# Design review of a minibinder for bacterial peptide deformylase

The target was bacterial peptide deformylase.

Target sequence: MIDKCPAKKYNHSVANETLKICKYGDDVLKVKARAIRDIDRHITDLAAAMVQAMHQAPGIGLAAPQVNESVQLLTMDLSVGENPEELLVIINPQIIEAEGYEISEEGCLSVPGYSLPIKRNARIFLQATLLDGQELRAEFDGLKARVLQHEIDHLNGMLIVDRVSSLKRTLIKKEINLKRKSGQW

Starting binder sequence: SIIRELLAAIRAGDREEVVRIAKENPGTLNAAAAIYARNYHRARDAGDRAGMQRVITEIREILSRLRGIPDAFEEFAEFLEKYLSEPYRPNF

The two are predicted to dock like this:
Amino acid sequence: MIDKCPAKKYNHSVANETLKICKYGDDVLKVKARAIRDIDRHITDLAAAMVQAMHQAPGIGLAAPQVNESVQLLTMDLSVGENPEELLVIINPQIIEAEGYEISEEGCLSVPGYSLPIKRNARIFLQATLLDGQELRAEFDGLKARVLQHEIDHLNGMLIVDRVSSLKRTLIKKEINLKRKSGQW
Amino acid sequence: SIIRELLAAIRAGDREEVVRIAKENPGTLNAAAAIYARNYHRARDAGDRAGMQRVITEIREILSRLRGIPDAFEEFAEFLEKYLSEPYRPNF
Repeated sequence: MIDKCPAKKYNHSVANETLKICKYGDDVLKVKARAIRDIDRHITDLAAAMVQAMHQAPGIGLAAPQVNESVQLLTMDLSVGENPEELLVIINPQIIEAEGYEISEEGCLSVPGYSLPIKRNARIFLQATLLDGQELRAEFDGLKARVLQHEIDHLNGMLIVDRVSSLKRTLIKKEINLKRKSGQW
Repeated sequence: SIIRELLAAIRAGDREEVVRIAKENPGTLNAAAAIYARNYHRARDAGDRAGMQRVITEIREILSRLRGIPDAFEEFAEFLEKYLSEPYRPNF
């Protein structure tokens, strides 16, 4: 069963192109993402493309604003594609309850070259919708809780640079702006 | 996952498939290197000596299979060396 004309299926059946990841300075990263009302073909195609981009970066989390889509969609996979059951794709996530605190280093695909100590809740109770429309209600702790809070920050227009002290934030922004001016960002 | 497909092609010695996947999916060799480095560091941090040895054996096998594909060998080896020599810091 060889399909000779795959282009008619999608208009996008071109060679595999990985979504570009937006970096600090791109305005979409500062905007609160819209809730997804309908899980249509655009949303499912976007989710699949985001998973691919996350794995290939490589990263363990990605939010739609990081690929220039201002919608409440995020992906998480601590296995970076090694184990299919580790993949989580959710929309419209809401943290219902949170408990405890931990400080640990976080890197971000949108702030390359920086690893910052970020305070997060140690445990969260999350409500969200899966791509099949089913409700997810689950508790997360450890690294999963940290990644989910990081990705949810992106959905609220926040980066890790917004969670450090104002002095540290100012310094980091100056460093990044110098790199942007020299074409190194 | 495309990374699992890449790893399977490497283990099978399917050079054409390795080249195809790597060219069509930039970054998969980098991701594969990150996975093995993470697994090594996890075993080391857990004191799992047998796990460390298993990861080293798997890395050697992958490098051996990639020797016939110089660009892929160099990319995987370069990123692997980087990730093994630095504290692993996953990108969120």

All structures and binding outcomes described here were predicted computationally, and none was measured.

## 1. Asn25Gln, Asn91Asp and Phe92Ile

The first variant combined Asn25Gln, Asn91Asp and Phe92Ile, and ranked lower than the starting design, which remained the baseline. It could not be placed reliably on the target. The binder's terminal Phe92 had nestled among target Ile60, Glu106, Leu143, Arg146, Val147 and His150, while Asn91 lay against target Leu109. Isoleucine may have filled the aromatic ring's site poorly, although the mutations were not tested separately.

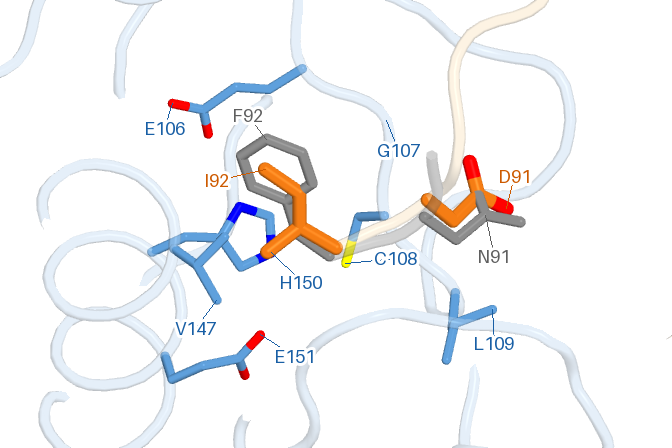
Phe92Ile and Asn91Asp are shown near target Gly107, Leu109, Val147 and His150, with old side chains gray, new ones orange and target residues blue. Throughout, dashed lines are the polar contacts of just the one model drawn; the text goes by what most predictions agree on, which may be fewer bonds.

## 2. Ile3Met, Pro26Tyr and Ala34Ile

With Ile3Met, Pro26Tyr and Ala34Ile, predicted binding was weaker. Binder Ile3 had rested against target His55 and Val80, the backbone of Pro26 had hydrogen-bonded to target Gln56, and Ala34 had grazed target Pro58. No dependable complex emerged. Replacing a rigid proline in helix 3 may have disturbed the local shape, but any of these mutations could have been responsible.

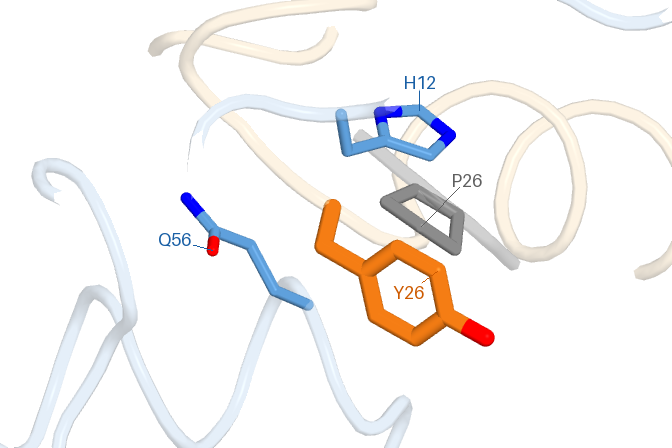
Pro26Tyr is shown with target His12 and Gln56.

## 3. Asn30Gln

Asn30Gln on its own was expected to reduce affinity. The original asparagine, in binder helix 3, only brushed target Ala57 and Pro58, yet lengthening it by a methylene left the binding mode uncertain. Such light contact did not explain the loss, though the position may have been sensitive to side-chain shape.

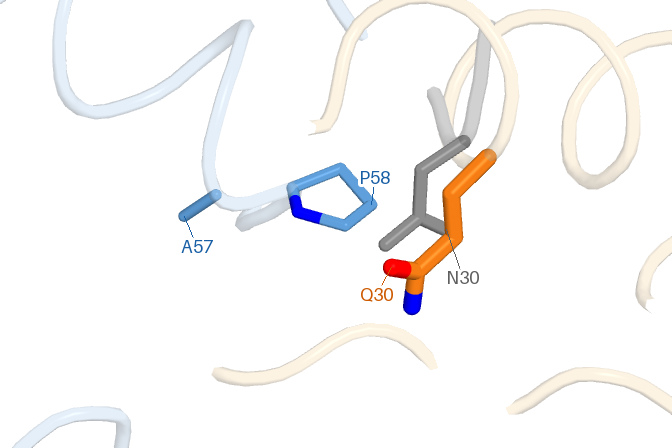
Asn30Gln appears beside target Ala57 and Pro58.

## 4. Arg4Ala, Asn25His and Gly27Ala

A variant carrying Arg4Ala, Asn25His and Gly27Ala ranked about level with the baseline and was not kept. Binder Arg4 had leaned on target Glu82 and Pro84, whereas alanine only skimmed Gly81 and Glu82. Binder Ala27 made fuller contact with target Gln56 than glycine had, and His25 stayed peripheral. Meanwhile, binder Pro26 and Thr28 lost their hold on Gln56, and Ala31 came away from target Pro58. The rearrangement brought no net gain.

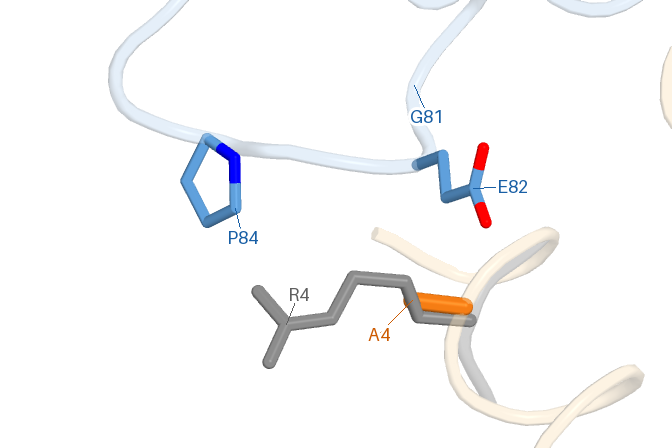
Arg4Ala is drawn with target Gly81, Glu82 and Pro84.

## 5. Asn25Ser, Ala31Ile and Arg89Asn

Together, Asn25Ser, Ala31Ile and Arg89Asn ranked lower, and the variant's position on the target was unresolved. Binder Asn25 and Arg89 had made only glancing contacts, but Ala31 had sat directly against target Pro58. A branched isoleucine may have been too large for that spot, though this variant did not isolate it.

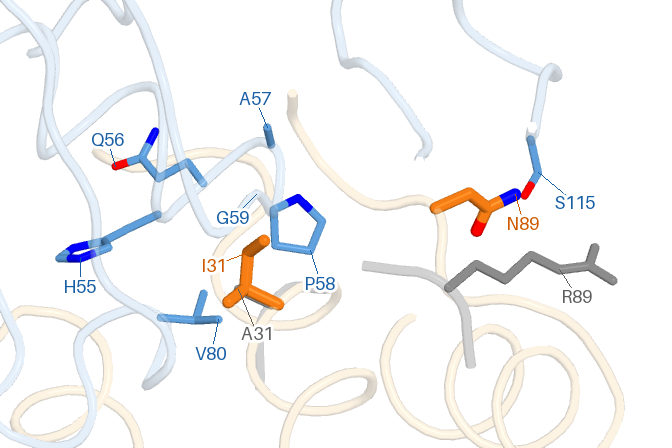
Ala31Ile and Arg89Asn are shown with target His55, Gln56, Pro58 and Ser115, with the variant laid onto the earlier design's pose.

## 6. Asn25Met, Arg38Asp and Phe92Val

Predicted binding was far weaker after Asn25Met, Arg38Asp and Phe92Val. Binder Arg38 had formed a salt bridge with target Glu82 and a hydrogen bond to the backbone of target Leu78. Aspartate offered a short, negative side chain where a long, positive one had faced an acid. Valine also removed most of the bulk that Phe92 had set against target Leu143 and Val147. Either change could have contributed, and no trustworthy complex was available to distinguish them.

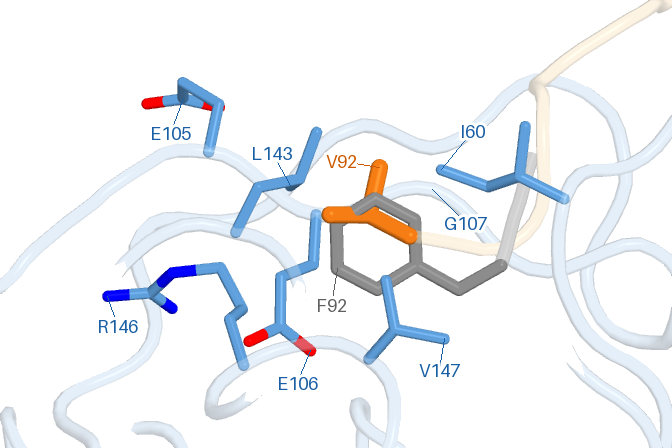
Phe92Val is shown among target Ile60, Glu106, Leu143, Arg146 and Val147.

## 7. Ile35Leu

The single mutation Ile35Leu ranked below the baseline. Binder Ile35, in helix 3, had made hydrophobic contact with target Val80, and the leucine variant found no well-defined placement. Because these side chains share a size and differ in branching, the result suggested that shape mattered here as well as hydrophobicity.

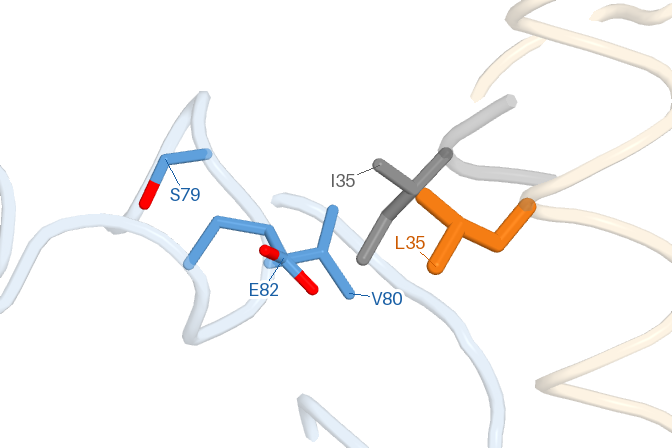
Ile35Leu appears with target Ser79, Val80 and Glu82.

## 8. Asn30Lys, Glu74Arg and Asn91Gln

The combination of Asn30Lys, Glu74Arg and Asn91Gln was expected to reduce affinity, and its modelled complex was unreliable. Binder Asn91 had paired its backbone with target Ile60, an interaction glutamine could in principle retain. Binder Glu74, in helix 5, had no lasting contact with the target. Lysine at position 30 was a plausible suspect, since glutamine there had already fared poorly, but the cause remained open.

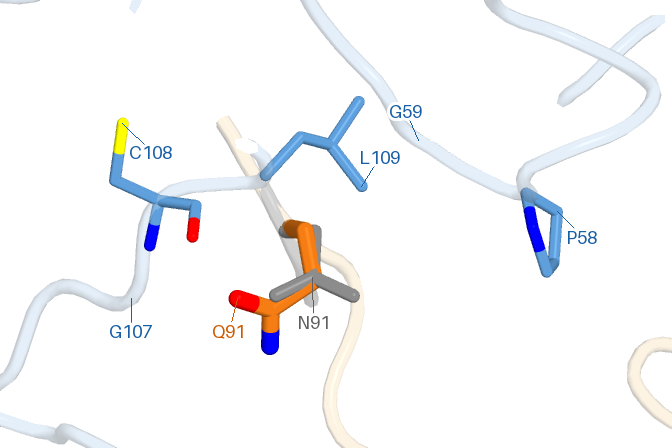
Asn91Gln is drawn with target Pro58, Gly59, Gly107, Cys108 and Leu109.

## 9. Asn39Gly

Asn39Gly weakened predicted binding. Binder Asn39 had only just reached target Glu82, and without its side chain the design had no clear docking position. Glycine may have loosened helix 3 next to the salt-bridging Arg38, or the amide may have mattered more than its faint contact implied.

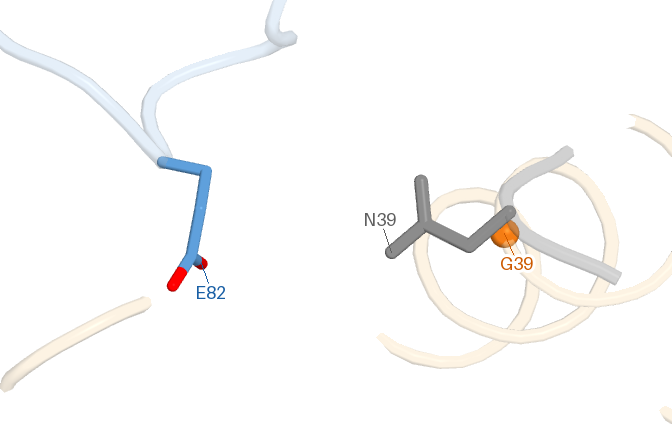
Asn39Gly is shown opposite target Glu82.

## 10. Ser1Asn

The Ser1Asn variant ranked lower. At the binder's N-terminus, serine had lain against target Gly81 and hydrogen-bonded to its backbone. Asparagine can also form hydrogen bonds, but its larger amide may have suited this close approach less well. The resulting structure was too uncertain to confirm that.

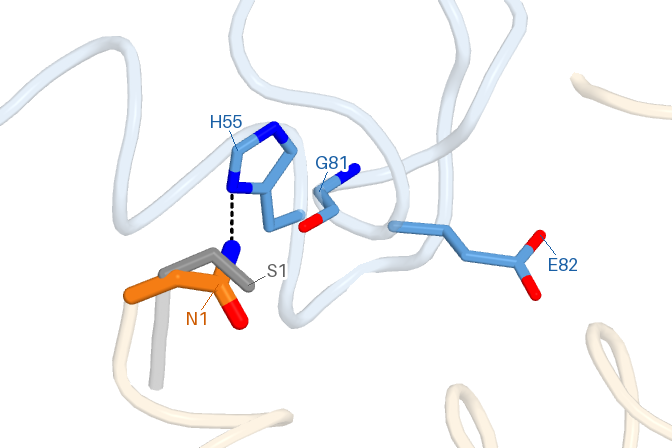
Ser1Asn appears near target His55, Gly81 and Glu82.

## 11. Ile3Ser

For Ile3Ser, predicted binding was again weaker than the baseline's, with no settled arrangement of the chains. Isoleucine in binder helix 1 had covered target His55 and Val80. A small, polar serine probably could not replace that nonpolar surface.

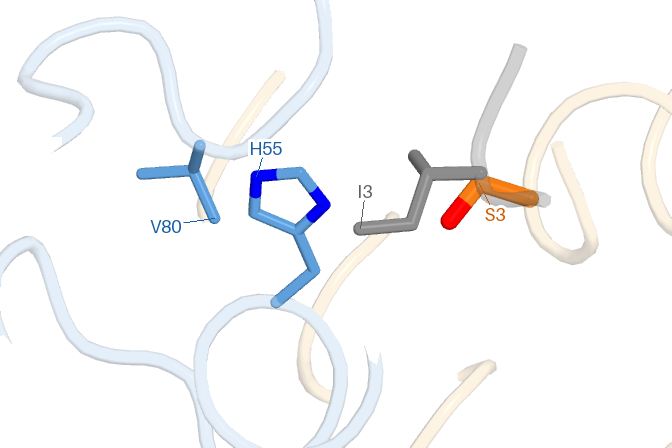
Ile3Ser is drawn beside target His55 and Val80.

## 12. Asn39Gln

Asn39Gln was expected to reduce affinity. It preserved the binder's amide near target Glu82 and avoided glycine's flexibility, yet gave no credible complex. With both a smaller and a longer replacement ranking lower, asparagine's particular geometry seemed to matter, although its slight contact did not reveal why.

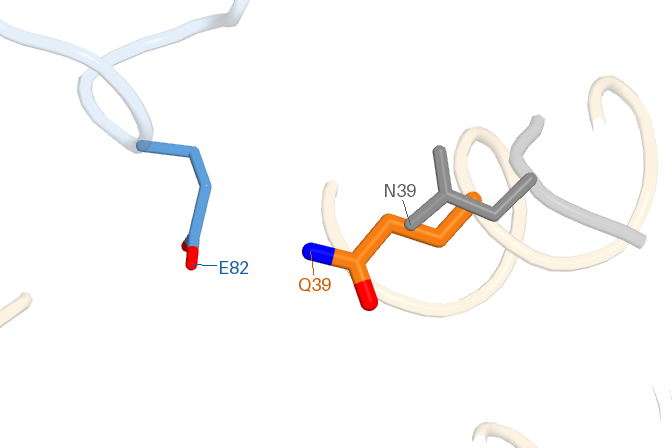
Asn39Gln is shown with target Glu82.

## 13. Arg4Gln, Ala22Val and Asn91Gln

Introducing Arg4Gln, Ala22Val and Asn91Gln gave a variant that ranked lower, so the starting design was still the baseline. Binder Arg4 had contacted target Glu82 and Pro84, and Asn91 had contacted target Ile60 and Leu109. Ala22, in binder helix 2, lay away from the interface, where valine might have altered the binder's own packing. The prediction could not locate the binder with confidence, leaving the cause unassigned.

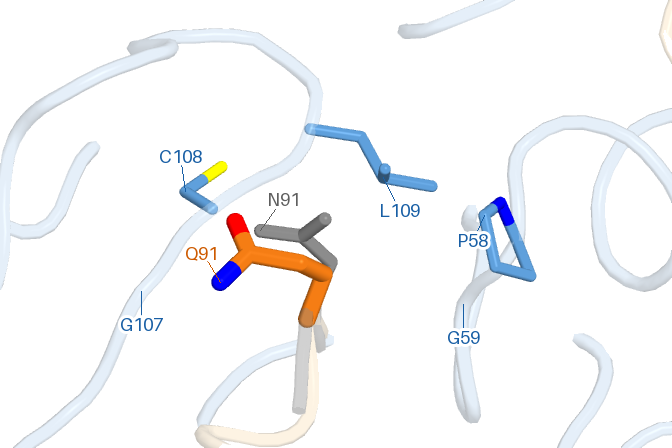
Asn91Gln appears near target Pro58, Gly59, Gly107 and Leu109.

## 14. Arg4Gln

Arg4Gln alone was expected to enhance affinity and became the new baseline. Glutamine kept arginine's contacts with target Glu82 and Pro84 and added a hydrogen bond to the Glu82 backbone. Binder Ile3 also settled against target Gly81, and binder Asn30 against target Pro58. The shorter, neutral amide apparently suited the edge of this target loop, even beside an acid. The previous variant's loss therefore pointed to Ala22Val, Asn91Gln or the combination.

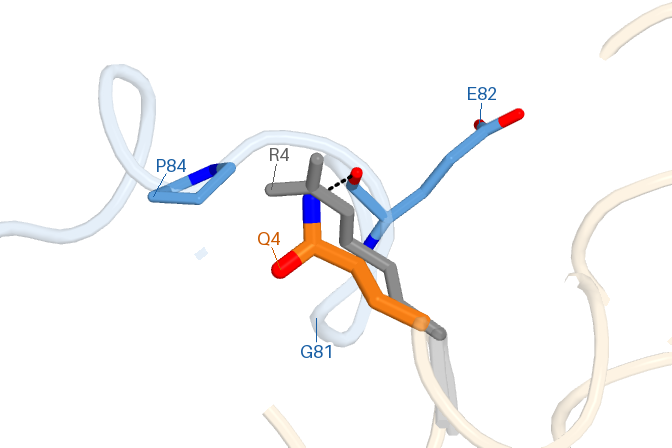
Arg4Gln is shown with target Gly81, Glu82 and Pro84.

## 15. Asn30Asp

On the new baseline, Asn30Asp made predicted binding far weaker. Binder Asn30 had been resting on target Pro58, and the aspartate variant lacked a convincing bound structure. Aspartate is nearly the same shape, so the likely cost was a negative charge against a nonpolar ring. Alongside the glutamine result, this suggested that both length and neutrality mattered.

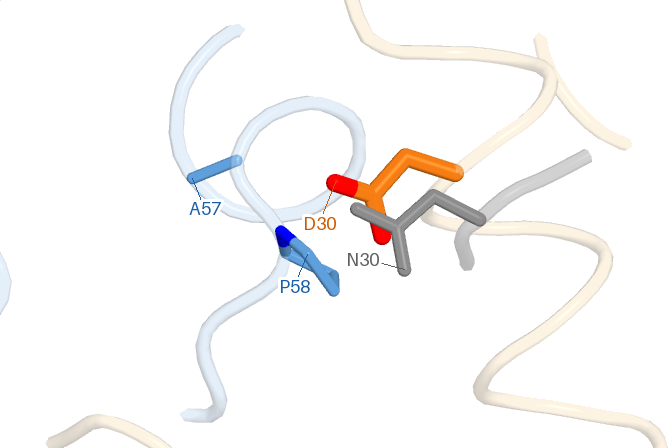
Asn30Asp is drawn beside target Ala57 and Pro58.

## 16. Leu7Phe

Leu7Phe ranked lower and was set aside. Neither side chain at this helix 1 position touched the target consistently. Binder Asn25 gained a hydrogen bond to target Gln56, but binder Ile3, Thr28 and Asn30 lost their contacts with target Gly81, Gln56 and Pro58, respectively. The larger ring may have acted indirectly, shifting how this version of the binder presented its helices.

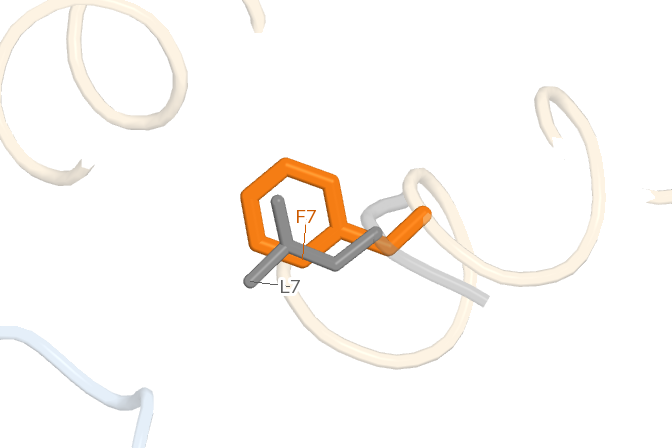
Leu7Phe is shown with no target residue close enough to be drawn.

## 17. Thr28Trp, Ala31Ser and Ala34Phe

Predicted binding was stronger with Thr28Trp, Ala31Ser and Ala34Phe, and all three joined Gln4 in the baseline. Along binder helix 3, Trp28 spread across target His55 and Gln56, where threonine had reached only Gln56. Ser31 exchanged alanine's contact with target Pro58 for hydrogen bonds to the backbone of His55 and Gln56. Phe34 lay against target Pro58 and Val80, whereas alanine had scarcely met Pro58.

Binder Ser1 lost its hydrogen bond to target Gly81, and Asn30 its packing against Pro58. Broad aromatic surfaces flanking a small hydroxyl seemed to outweigh those losses, though no single mutation could be credited.

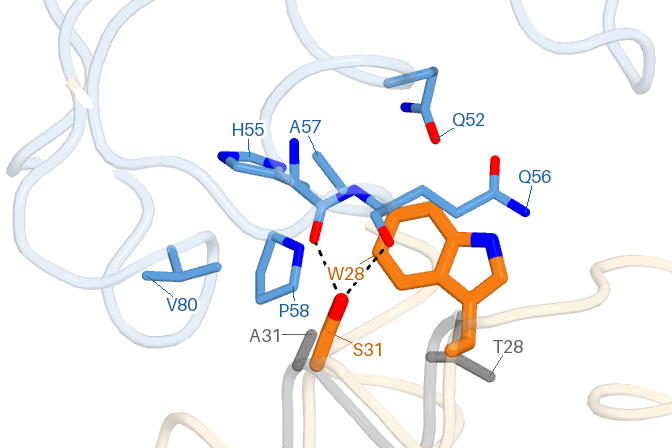
Ala31Ser and Thr28Trp are shown with target Gln52, His55, Gln56, Pro58 and Val80.

## 18. Leu7Phe, Ile62Val and Asn91Gln

The variant with Leu7Phe, Ile62Val and Asn91Gln ranked higher, and these mutations were carried forward. Binder Gln91 retained the backbone pairing with target Ile60 and the contact with Leu109, while also reaching target Gly107. Phe7 gave up leucine's faint contact with target Glu82, and position 62, in binder helix 4, stayed clear of the target. The hydrogen bonds from binder Gln4 to Glu82 and from Pro26 to target Gln56 disappeared.

These contacts only partly explained the gain. Leu7Phe had ranked lower alone, and Asn91Gln had appeared in lower-ranked combinations, so their value may have depended on the remodelled helix 3 or on Val62.

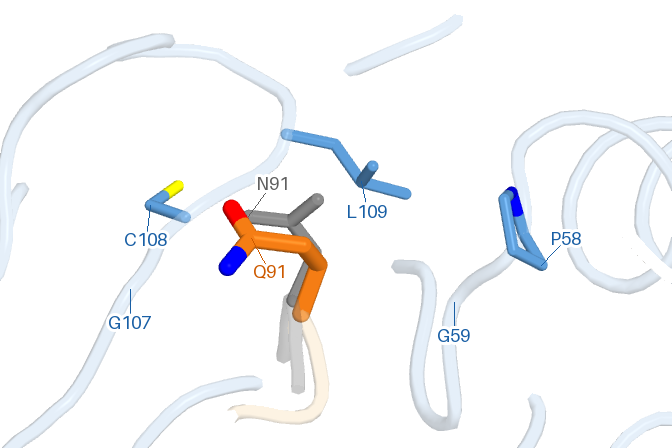
Asn91Gln is drawn alongside target Pro58, Gly107, Cys108 and Leu109.

## The final design and what the target favored

Variant 18 was the best overall, ranking far higher than the starting design with a confidently predicted interface. It carried Arg4Gln, Leu7Phe, Thr28Trp, Ala31Ser, Ala34Phe, Ile62Val and Asn91Gln.

Final binder sequence: SIIQELFAAIRAGDREEVVRIAKENPGWLNSAAFIYARNYHRARDAGDRAGMQRVITEIREVLSRLRGIPDAFEEFAEFLEKYLSEPYRPQF

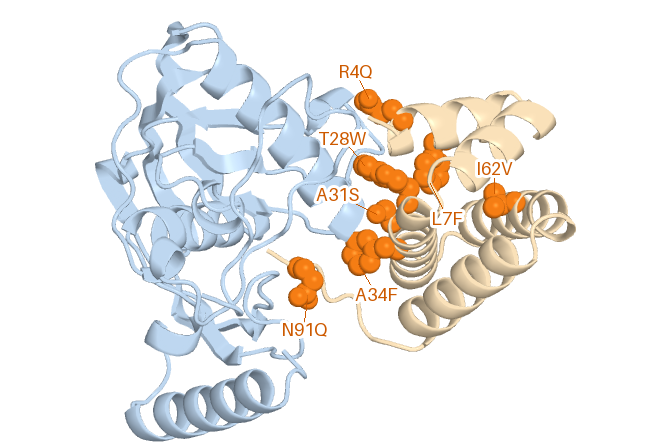
The final complex is shown with the target pale blue, the binder pale orange and side chains that differ from the start as orange spheres.

The predictions favored an aromatic anchor at the binder's C-terminus. Phe92 sat among target Ile60, Glu106, Leu143, Arg146, Val147 and His150, and paired its backbone with Gly107 and Leu109. Binder Pro90 and Gln91 extended this contact along target Ile60.

On binder helix 3, they favored aromatics at positions 28 and 34 with a small hydrogen-bonding residue at 31, a set that covered target Gln52, His55, Gln56, Pro58 and Val80. Isoleucine was preferred at binder positions 3 and 35, and neutral glutamine at 4, against target Pro84. Target Glu82 drew positive and polar partners, ending with salt bridges to binder Arg11 and Arg38 and a hydrogen bond to Asn39. Arg38 also engaged the backbone of target Leu78 and Ser79, while binder Ser1 now hydrogen-bonded to target His55.

The predictions argued most clearly against a negative charge at binder position 30. They also disfavored serine at 3, glycine at 39 and even conservative swaps at 1, 30, 35 and 39. An acid at 38, a bulky residue at 31 and smaller aliphatic residues at 92 also looked best avoided, although that evidence came only from combined mutations.